Designing an antibody Fv against a DUF551 domain-containing protein

The target is a DUF551 domain-containing protein from Alphaproteobacteria: MGWNFNMDEAPRGHTEIRQRTVKNGAVAEYEHHVPARIIAAGNDGVVTVSRWLPKEGRWNMYSKDTPPMAWQPWPDHPEKTND

Starting Fv, numbered sequentially along its heavy (H:) and light (L:) chains: VH: EVQLQQSGAELVRPGALVKLSCKASGFTFTNHLMHWVKQRPEQGLEWIGWIMPQNGIPIYDPRFRGKASITADTSSNTAYLQLSSLTSEDAAVYYCATSTFSHPGLAEYWGQGTTLTVSA VL: DIQMTQSPSSLFASLGGKVTITCKASQDIENYVAWFQHKPGKGPRLLIHYASNLEPGIPSRFSGSGSGRDYSFSISNLEPEDIATYYCLQYLNHSTFGGGTKLEIK

Modelled complex:
């Protein structure tokens, strides 16, 4: 398994619109960010587990000005998806 | 039953190198992460790093980069911790532990520990 | 990297009493905190994960709470077997232990 040096291709998670019942019984919508983990490599040779922080515009453990140089996907859960 | 069996106590000289081992059983080794943790009596538990045996990629706490090297052998279900340039500060009990991919940082099951003594 | 500041470093308490230990993270860790019990000669034992979820087989007198950066761990109805050192662990990214709390019971 090799490193991907295109950080634009790294998964950033997604945003879902979810619903909750508020105090008067009405339904309100809100945004929920579902993160995606990656294995990230920095320019300093350090490898981390990271995820995209959409509000901050950066990868966790990395500054906005110094993003990871490369990434690999986080392994899938071994459980079957057919439920 | 999850079990982590660590190698026996070590007595080593300053400046030497040591390699500690942790043999796993009771789970699929390539579906877990293997952690190493240092424990000195007055310093508490210090996370050294982990390895993902599936891809052989280690991750280290900054304090242990250059000191520790973590490897894994999937044919023997064994993780290793190598410590270089030993000093008295490296004398400690070292634990291995394991976690799943769902909560990779959550070291859930632990070995019995290996005591490392560094004598002048 | 994420720092965990655990307080206090040591405690003395009476049998049947209650103690509370706190951990403060250097950033929001989204409830990804665990609490461990460590006794000499044994590996650490996981008590609580995700801030408040008791592990199977752990008595209900152990509890955890908190959010954001601020987390607490309590033991009520203290028993002699609770003599140990307790650690918080953040696991949002990798792992970072707090400095530990040594509990003595009189």
């Amino acid at each position: 398994m090799g490193w991907n040096f295109n950080m634009d291709e790294a998964p950033r998670g997604h945003t879902e619109i979810r619903q909750r019942t508020v105090k008067n019984g009405a339904v309100a919508e809100y945004e929920h960010h579902v993160p995606a983990r990656i294995i990230a490599a920095g320019n300093d040779g350090v490898v981390t587990v990271s995820r995209w922080l959409p509000k901050e515009g950066r990868w966790n453990m990395y500054s906005k000005d110094t993003p990871p140089m490369a990434w690999q996907p986080w392994p899938d859960h071994p459980e079957k998806t057919n439920d | 039953e999850v079990q982590l069996q660590q190698s026996g106590a070590e007595l080593v000289r300053p400046g030497a190198l040591v390699k500690l081992s942790c043999k796993a059983s009771g789970f699929t080794f390539t579906n877990h992460l293997m952690h190493w943790v240092k424990q000195r009596p007055e310093q508490g538990l210090e996370w050294i790093g982990w390895i993902m045996p599936q891809n052989g990629i280690p991750i280290y706490d900054p304090r242990f980069r250059g000191k520790a090297s973590i490897t894994a052998d999937t044919s023997s279900n064994t993780a290793y911790l190598q410590l270089s340039s030993l000093t008295s500060e490296d004398a400690a009990v070292y634990y291995c532990a394991t976690s799943t991919f769902s909560h990779p940082g959550l070291a859930e099951y632990w070995g019995q520990g290996t005591t490392l003594t560094v004598s002048a | 990297d994420i720092q965990m500041t655990q307080s206090p470093s040591s405690l003395f308490a009476s049998l049947g009493g209650k103690v509370t230990i706190t951990c403060k993270a250097s950033q929001d860790i989204e409830n990804y905190v665990a609490w461990f019990q460590h006794k000499p000669g044994k590996g650490p034992r996981l008590l609580i994960h995700y801030a408040s979820n008791l592990e199977p087989g752990i008595p209900s007198r152990f509890s955890g709470s908190g959010s954001g950066r601020d987390y607490s761990f309590s033991i009520s109805n203290l028993e002699p077997e609770d003599i140990a050192t307790y650690y918080c662990l953040q696991y949002l990214n990798h792992s970072t232990f707090g400095g530990g709390t040594k509990l003595e019971i009189k």

All structures and changes in binding here come from computation, not measurement.

Problem 1. H:N55→A shortens a polar side chain in CDR-H2, and L:L92→Q makes a CDR-L3 position polar. The starting design has no reliable pose, so the old contacts are unknown. Is this variant predicted to retain less affinity than the start?

Solution. Yes, it is predicted to retain less. Its placement is also uncertain, so contacts cannot explain why.

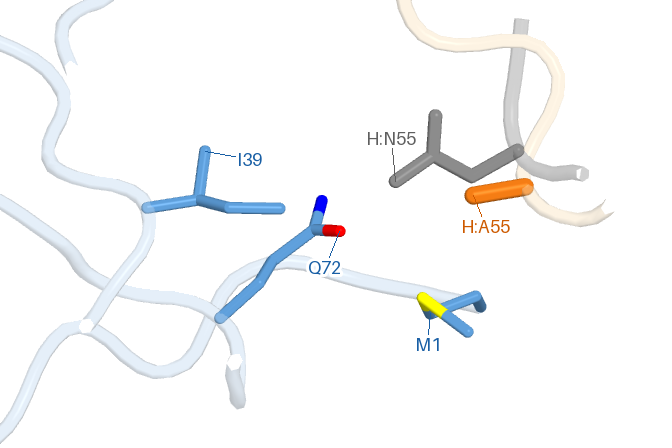
H:N55→A with target M1, I39 and Q72, the old side chain gray, the new orange and target residues blue. Here and below, any dashes link polar atoms that lie close in one sampled model; the text goes by what most predictions agree on, which may be fewer bonds.

Problem 2. H:N55→W and H:I59→M put a large aromatic and a flexible hydrophobic side chain at CDR-H2 positions with no known partners. Should we expect the binder to improve?

Solution. No, expect a decline. No dependable binding mode emerges, and neither substitution can be blamed individually.

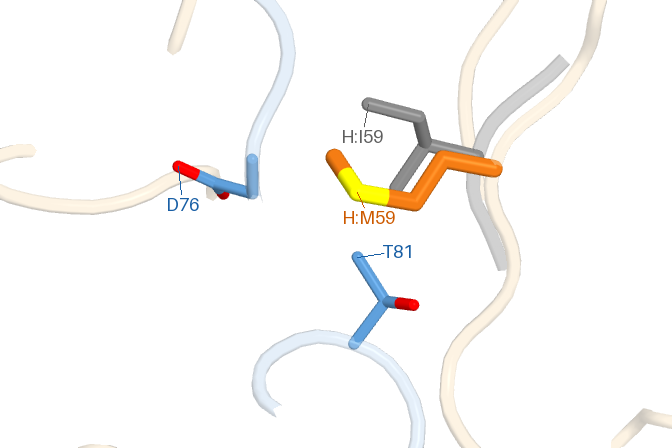
H:I59→M with target D76 and T81, the old binder laid onto the new pose.

Problem 3. H:F101→W and H:S102→Y enlarge neighboring CDR-H3 residues whose contacts are undefined. Are they expected to increase affinity?

Solution. No; a decrease is expected. The pose stays unresolved, suggesting that extra aromatic bulk does not anchor this loop.

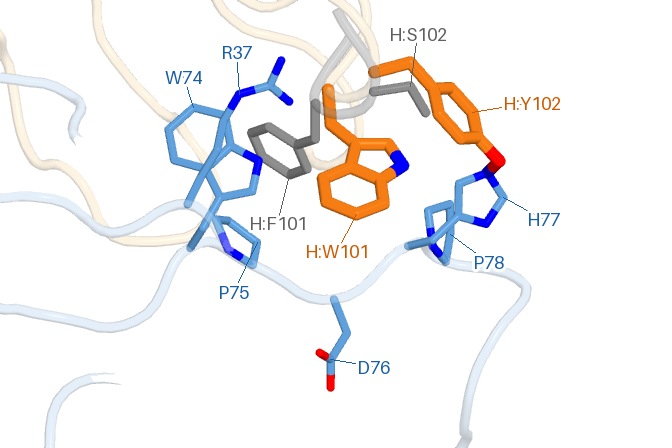
H:F101→W and H:S102→Y with target R37 and W74 through P78.

Problem 4. L:N93→S replaces a CDR-L3 amide, again without established partners, with a small hydroxyl side chain. Would this be considered affinity-maturing?

Solution. No, predicted affinity stays about flat. There is still no trustworthy pose to interpret, and the starting design is kept.

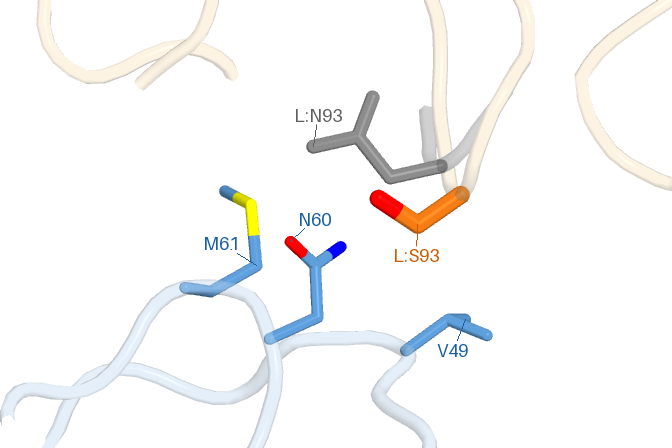
L:N93→S with target V49, N60 and M61.

Problem 5. Suppose someone swaps in H:I57→N and H:I59→S, making two hydrophobic CDR-H2 positions polar while their contacts are unknown. Would that upgrade binding?

Solution. No, the prediction is a downgrade. Losing hydrophobic surface may be costly, but the placement is too uncertain to tell.

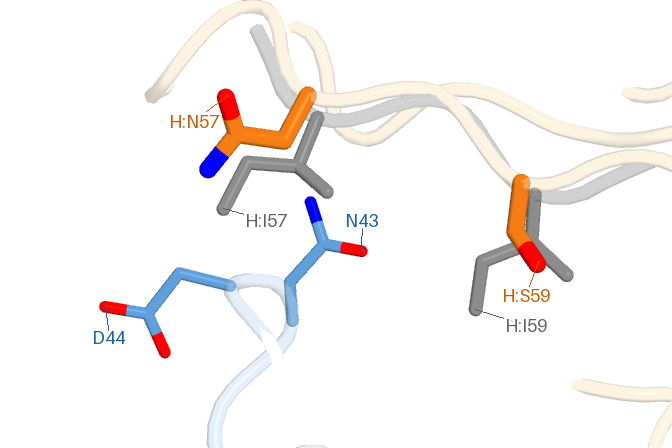
H:I57→N and H:I59→S with target N43 and D44, the old binder laid onto the new pose.

Problem 6. H:F101→L exchanges a CDR-H3 ring for a smaller aliphatic group, and L:S95→A removes a CDR-L3 hydroxyl. Neither old residue has assignable contacts. Is this variant predicted to retain less affinity than the start?

Solution. No, it is predicted to hold far more, and becomes the best design so far. A credible pose appears, with H:L101 forming backbone hydrogen bonds to target R37 and W74 and nestling against W74, P75 and H77. L:A95 makes no consistent target contact. Leucine may fit among these rings better than phenylalanine, although the trial cannot divide credit between the substitutions.

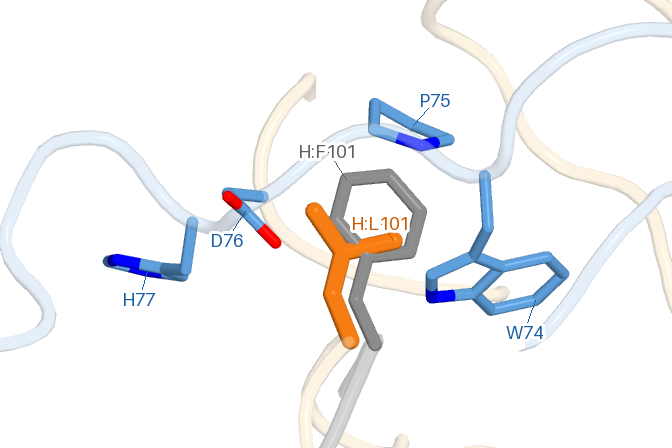
H:F101→L with target W74, P75, D76 and H77.

Problem 7. H:S102→D adds negative charge to a residue whose backbone hydrogen-bonds to target R37. Should we expect improvement?

Solution. No, expect a steep decline. The pose is no longer reliable. Although aspartate can pair with arginine, here it may distort the loop or shed water without finding a well-placed partner.

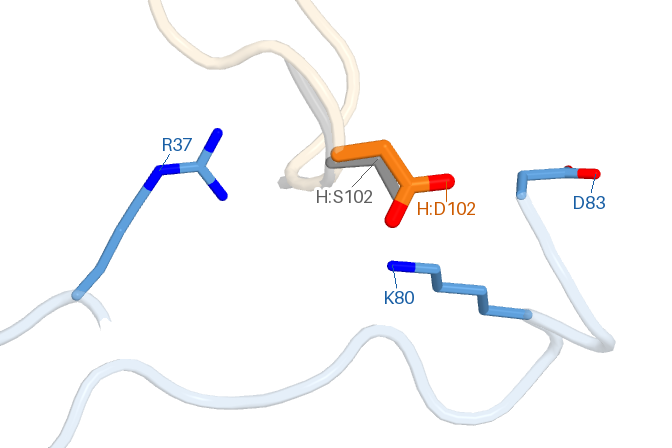
H:S102→D with target R37, K80 and D83, the variant laid onto the earlier design's pose.

Problem 8. In CDR-H3, H:P104 rests against target R37 and W74. Is H:P104→E expected to increase affinity?

Solution. No; a large decrease is expected. The binding mode becomes uncertain. Proline probably both stiffens the loop and offers a compact nonpolar surface, jobs that flexible, charged glutamate does poorly.

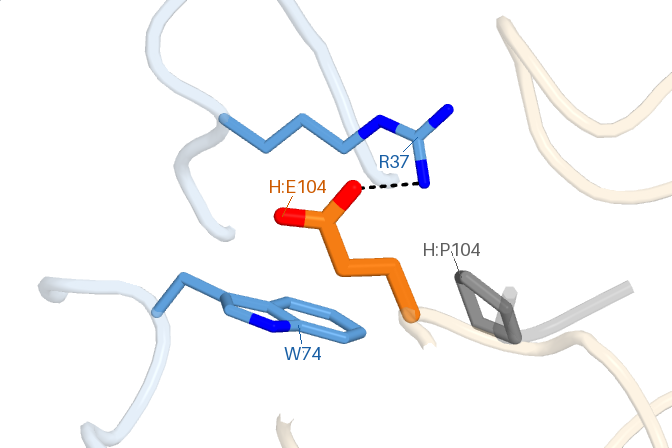
H:P104→E with target R37 and W74.

Problem 9. H:L101 makes backbone hydrogen bonds to target R37 and W74 and lies against W74, P75 and H77. Would H:L101→R mature affinity?

Solution. No, it sharply erodes predicted affinity. The Fv loses its well-defined placement, suggesting that a long, charged side chain suits this cluster of rings poorly.

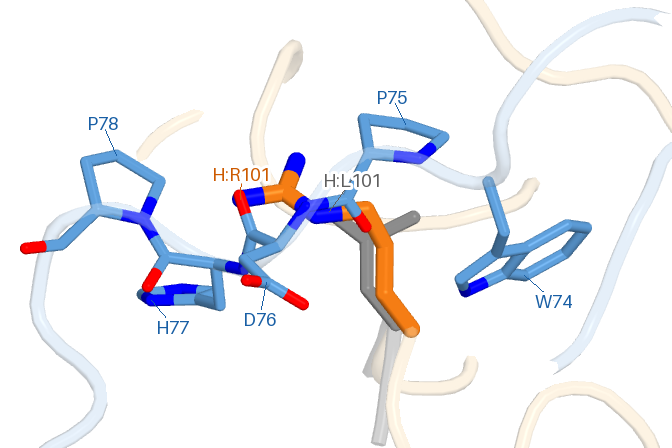
H:L101→R with target W74 through P78, the variant laid onto the earlier design's pose.

Problem 10. In CDR-H1, H:N31 leans on target P78. Suppose someone swaps in H:N31→G, removing the side chain. Would that upgrade binding?

Solution. Yes, an upgrade is predicted, and the substitution is carried forward. H:G31 only grazes target H77 and P78, but contacts shift elsewhere. H:T28 gains a hydrogen bond to target E79, H:Q54 gains one to the target D76 backbone, and H:M52 meets target I39. Meanwhile H:Q54 and H:L101 lose their packing against target P75, and L:N93 loses its hydrogen bond to target N60. Glycine's small size or flexibility may let the Fv settle more favorably.

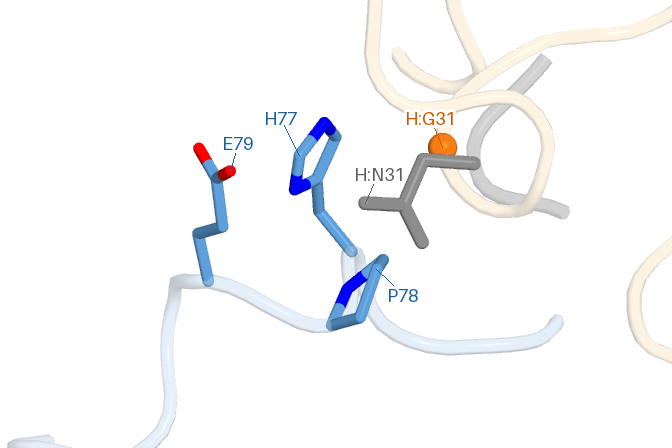
H:N31→G with target H77, P78 and E79.

Problem 11. L:L92 just brushes target R51. Is the L:L92→F variant predicted to retain less affinity than the best design so far?

Solution. Yes, less is predicted, so leucine stays. The ring presses against target R51 and N60, and H:W50 gains contact with target W74. These gains do not explain the decline: more contact need not mean a better fit.

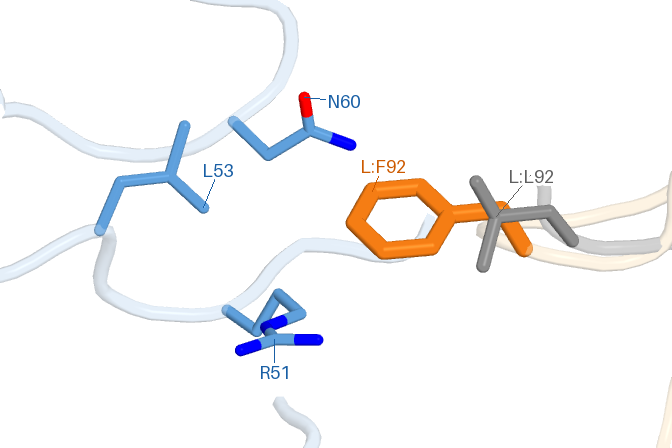
L:L92→F with target R51, L53 and N60.

Problem 12. In CDR-H1, H:T30 makes glancing contact with target P78. If we introduce H:T30→W, should we expect improvement?

Solution. No, expect a large decline. Tryptophan sits against target P78, but H:Q54 loses its hydrogen bond to the target D76 backbone. The bulky ring may push the neighboring loops out of their preferred arrangement.

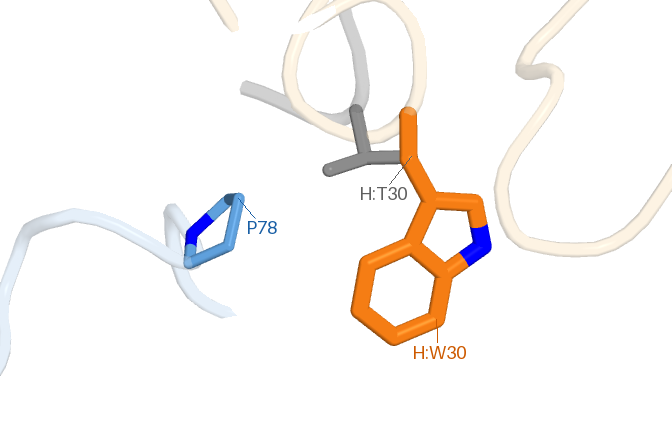
H:T30→W with target P78.

Problem 13. In CDR-H2, H:Q54 hydrogen-bonds to the target D76 backbone. Is H:Q54→L expected to increase affinity?

Solution. No; essentially no change is expected, and glutamine stays. Leucine gives up the hydrogen bond and contacts target P75, while H:L101 trades target H77 for P75. The new nonpolar packing may roughly repay what is lost.

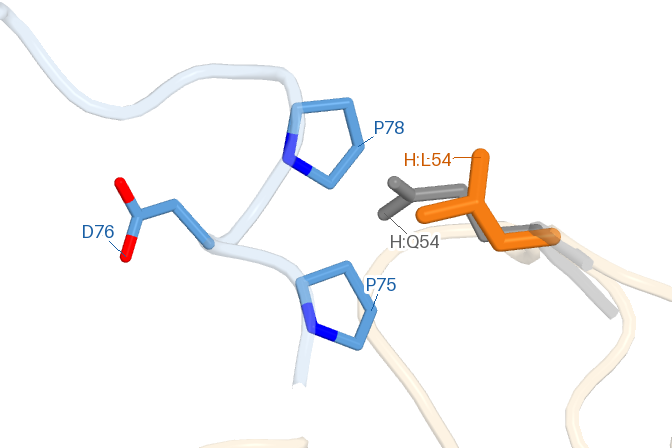
H:Q54→L with target P75, D76 and P78.

Problem 14. H:L33 in CDR-H1 touches target W74, while H:L101 lies against target W74 and H77 and makes backbone hydrogen bonds to R37 and W74. Would H:L33→S with H:L101→I mature affinity?

Solution. No, the pair greatly erodes predicted affinity, and no convincing pose remains. Serine may leave target W74 poorly covered, and isoleucine's branch near the backbone may disturb CDR-H3. Either or both could be responsible.

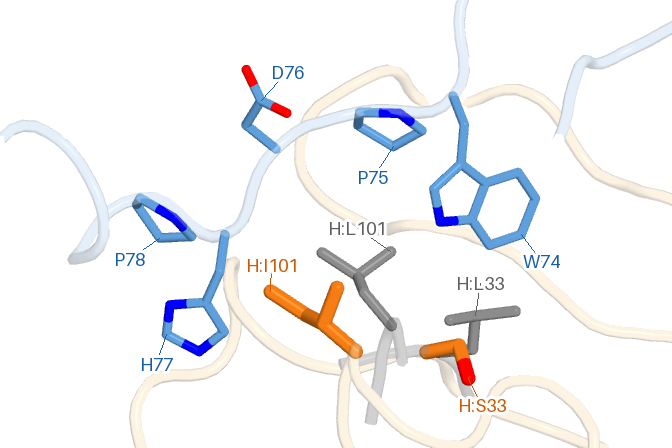
H:L33→S and H:L101→I with target W74 through P78, the variant laid onto the earlier design's pose.

Problem 15. Suppose someone swaps in H:Q54→I, replacing the glutamine that hydrogen-bonds to the target D76 backbone. Would that upgrade binding?

Solution. Yes, it is a predicted upgrade, and it is kept. Isoleucine fits against both target P75 and P78, whereas leucine here engages only P75. Since both are hydrophobic and equal in size, shape probably makes the difference.

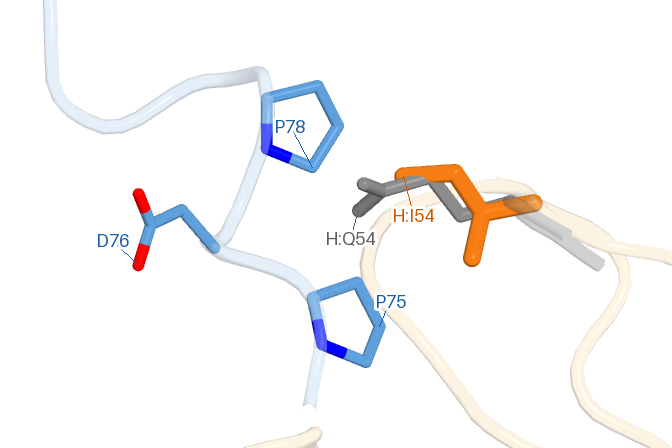
H:Q54→I with target P75, D76 and P78.

The best design overall carries H:N31→G, H:Q54→I, H:F101→L and L:S95→A: VH: EVQLQQSGAELVRPGALVKLSCKASGFTFTGHLMHWVKQRPEQGLEWIGWIMPINGIPIYDPRFRGKASITADTSSNTAYLQLSSLTSEDAAVYYCATSTLSHPGLAEYWGQGTTLTVSA VL: DIQMTQSPSSLFASLGGKVTITCKASQDIENYVAWFQHKPGKGPRLLIHYASNLEPGIPSRFSGSGSGRDYSFSISNLEPEDIATYYCLQYLNHATFGGGTKLEIK

It is predicted to bind far better than the start, with moderate confidence in the modelled interface.

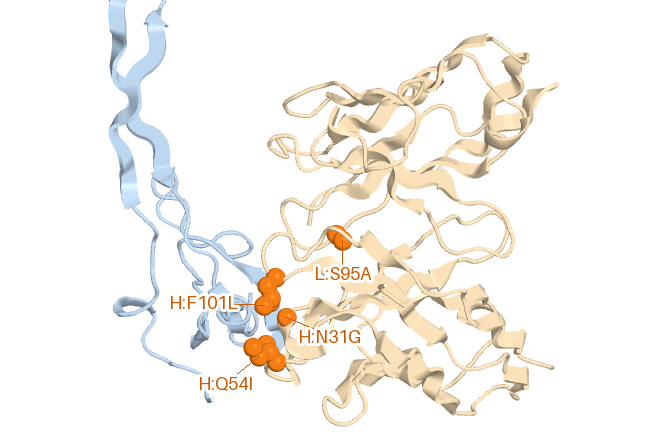
The final complex, with the target pale blue, the binder pale orange and side chains that differ from the start as orange spheres.

The predictions favor a binder that grips target R37 and the loop from W74 to E79. In CDR-H3, that means leucine at H:101 and proline at H:104 against target W74, with small, neutral H:S102 making a backbone hydrogen bond to target R37. Nearby, they favor isoleucine at H:54 across target P75 and P78, and glycine at H:31, with H:T28 hydrogen-bonding to target E79.

Other modelled contacts are less well tested. Hydrophobic H:W50, H:M52, H:I57 and H:I59 cover target strand residues I39 and V47 through V49, and framework H:R65 touches target V46. L:H94 hydrogen-bonds to the target V49 backbone, L:N93 meets target M61, and L:E30 forms a salt bridge with target R51.

The predictions argue against acids at H:102 or H:104, arginine at H:101, large aromatics at H:30 or L:92, and pairing serine at H:33 with isoleucine at H:101. Around the target's W74 loop, they favor closely fitting, mostly nonpolar side chains over added bulk or charge.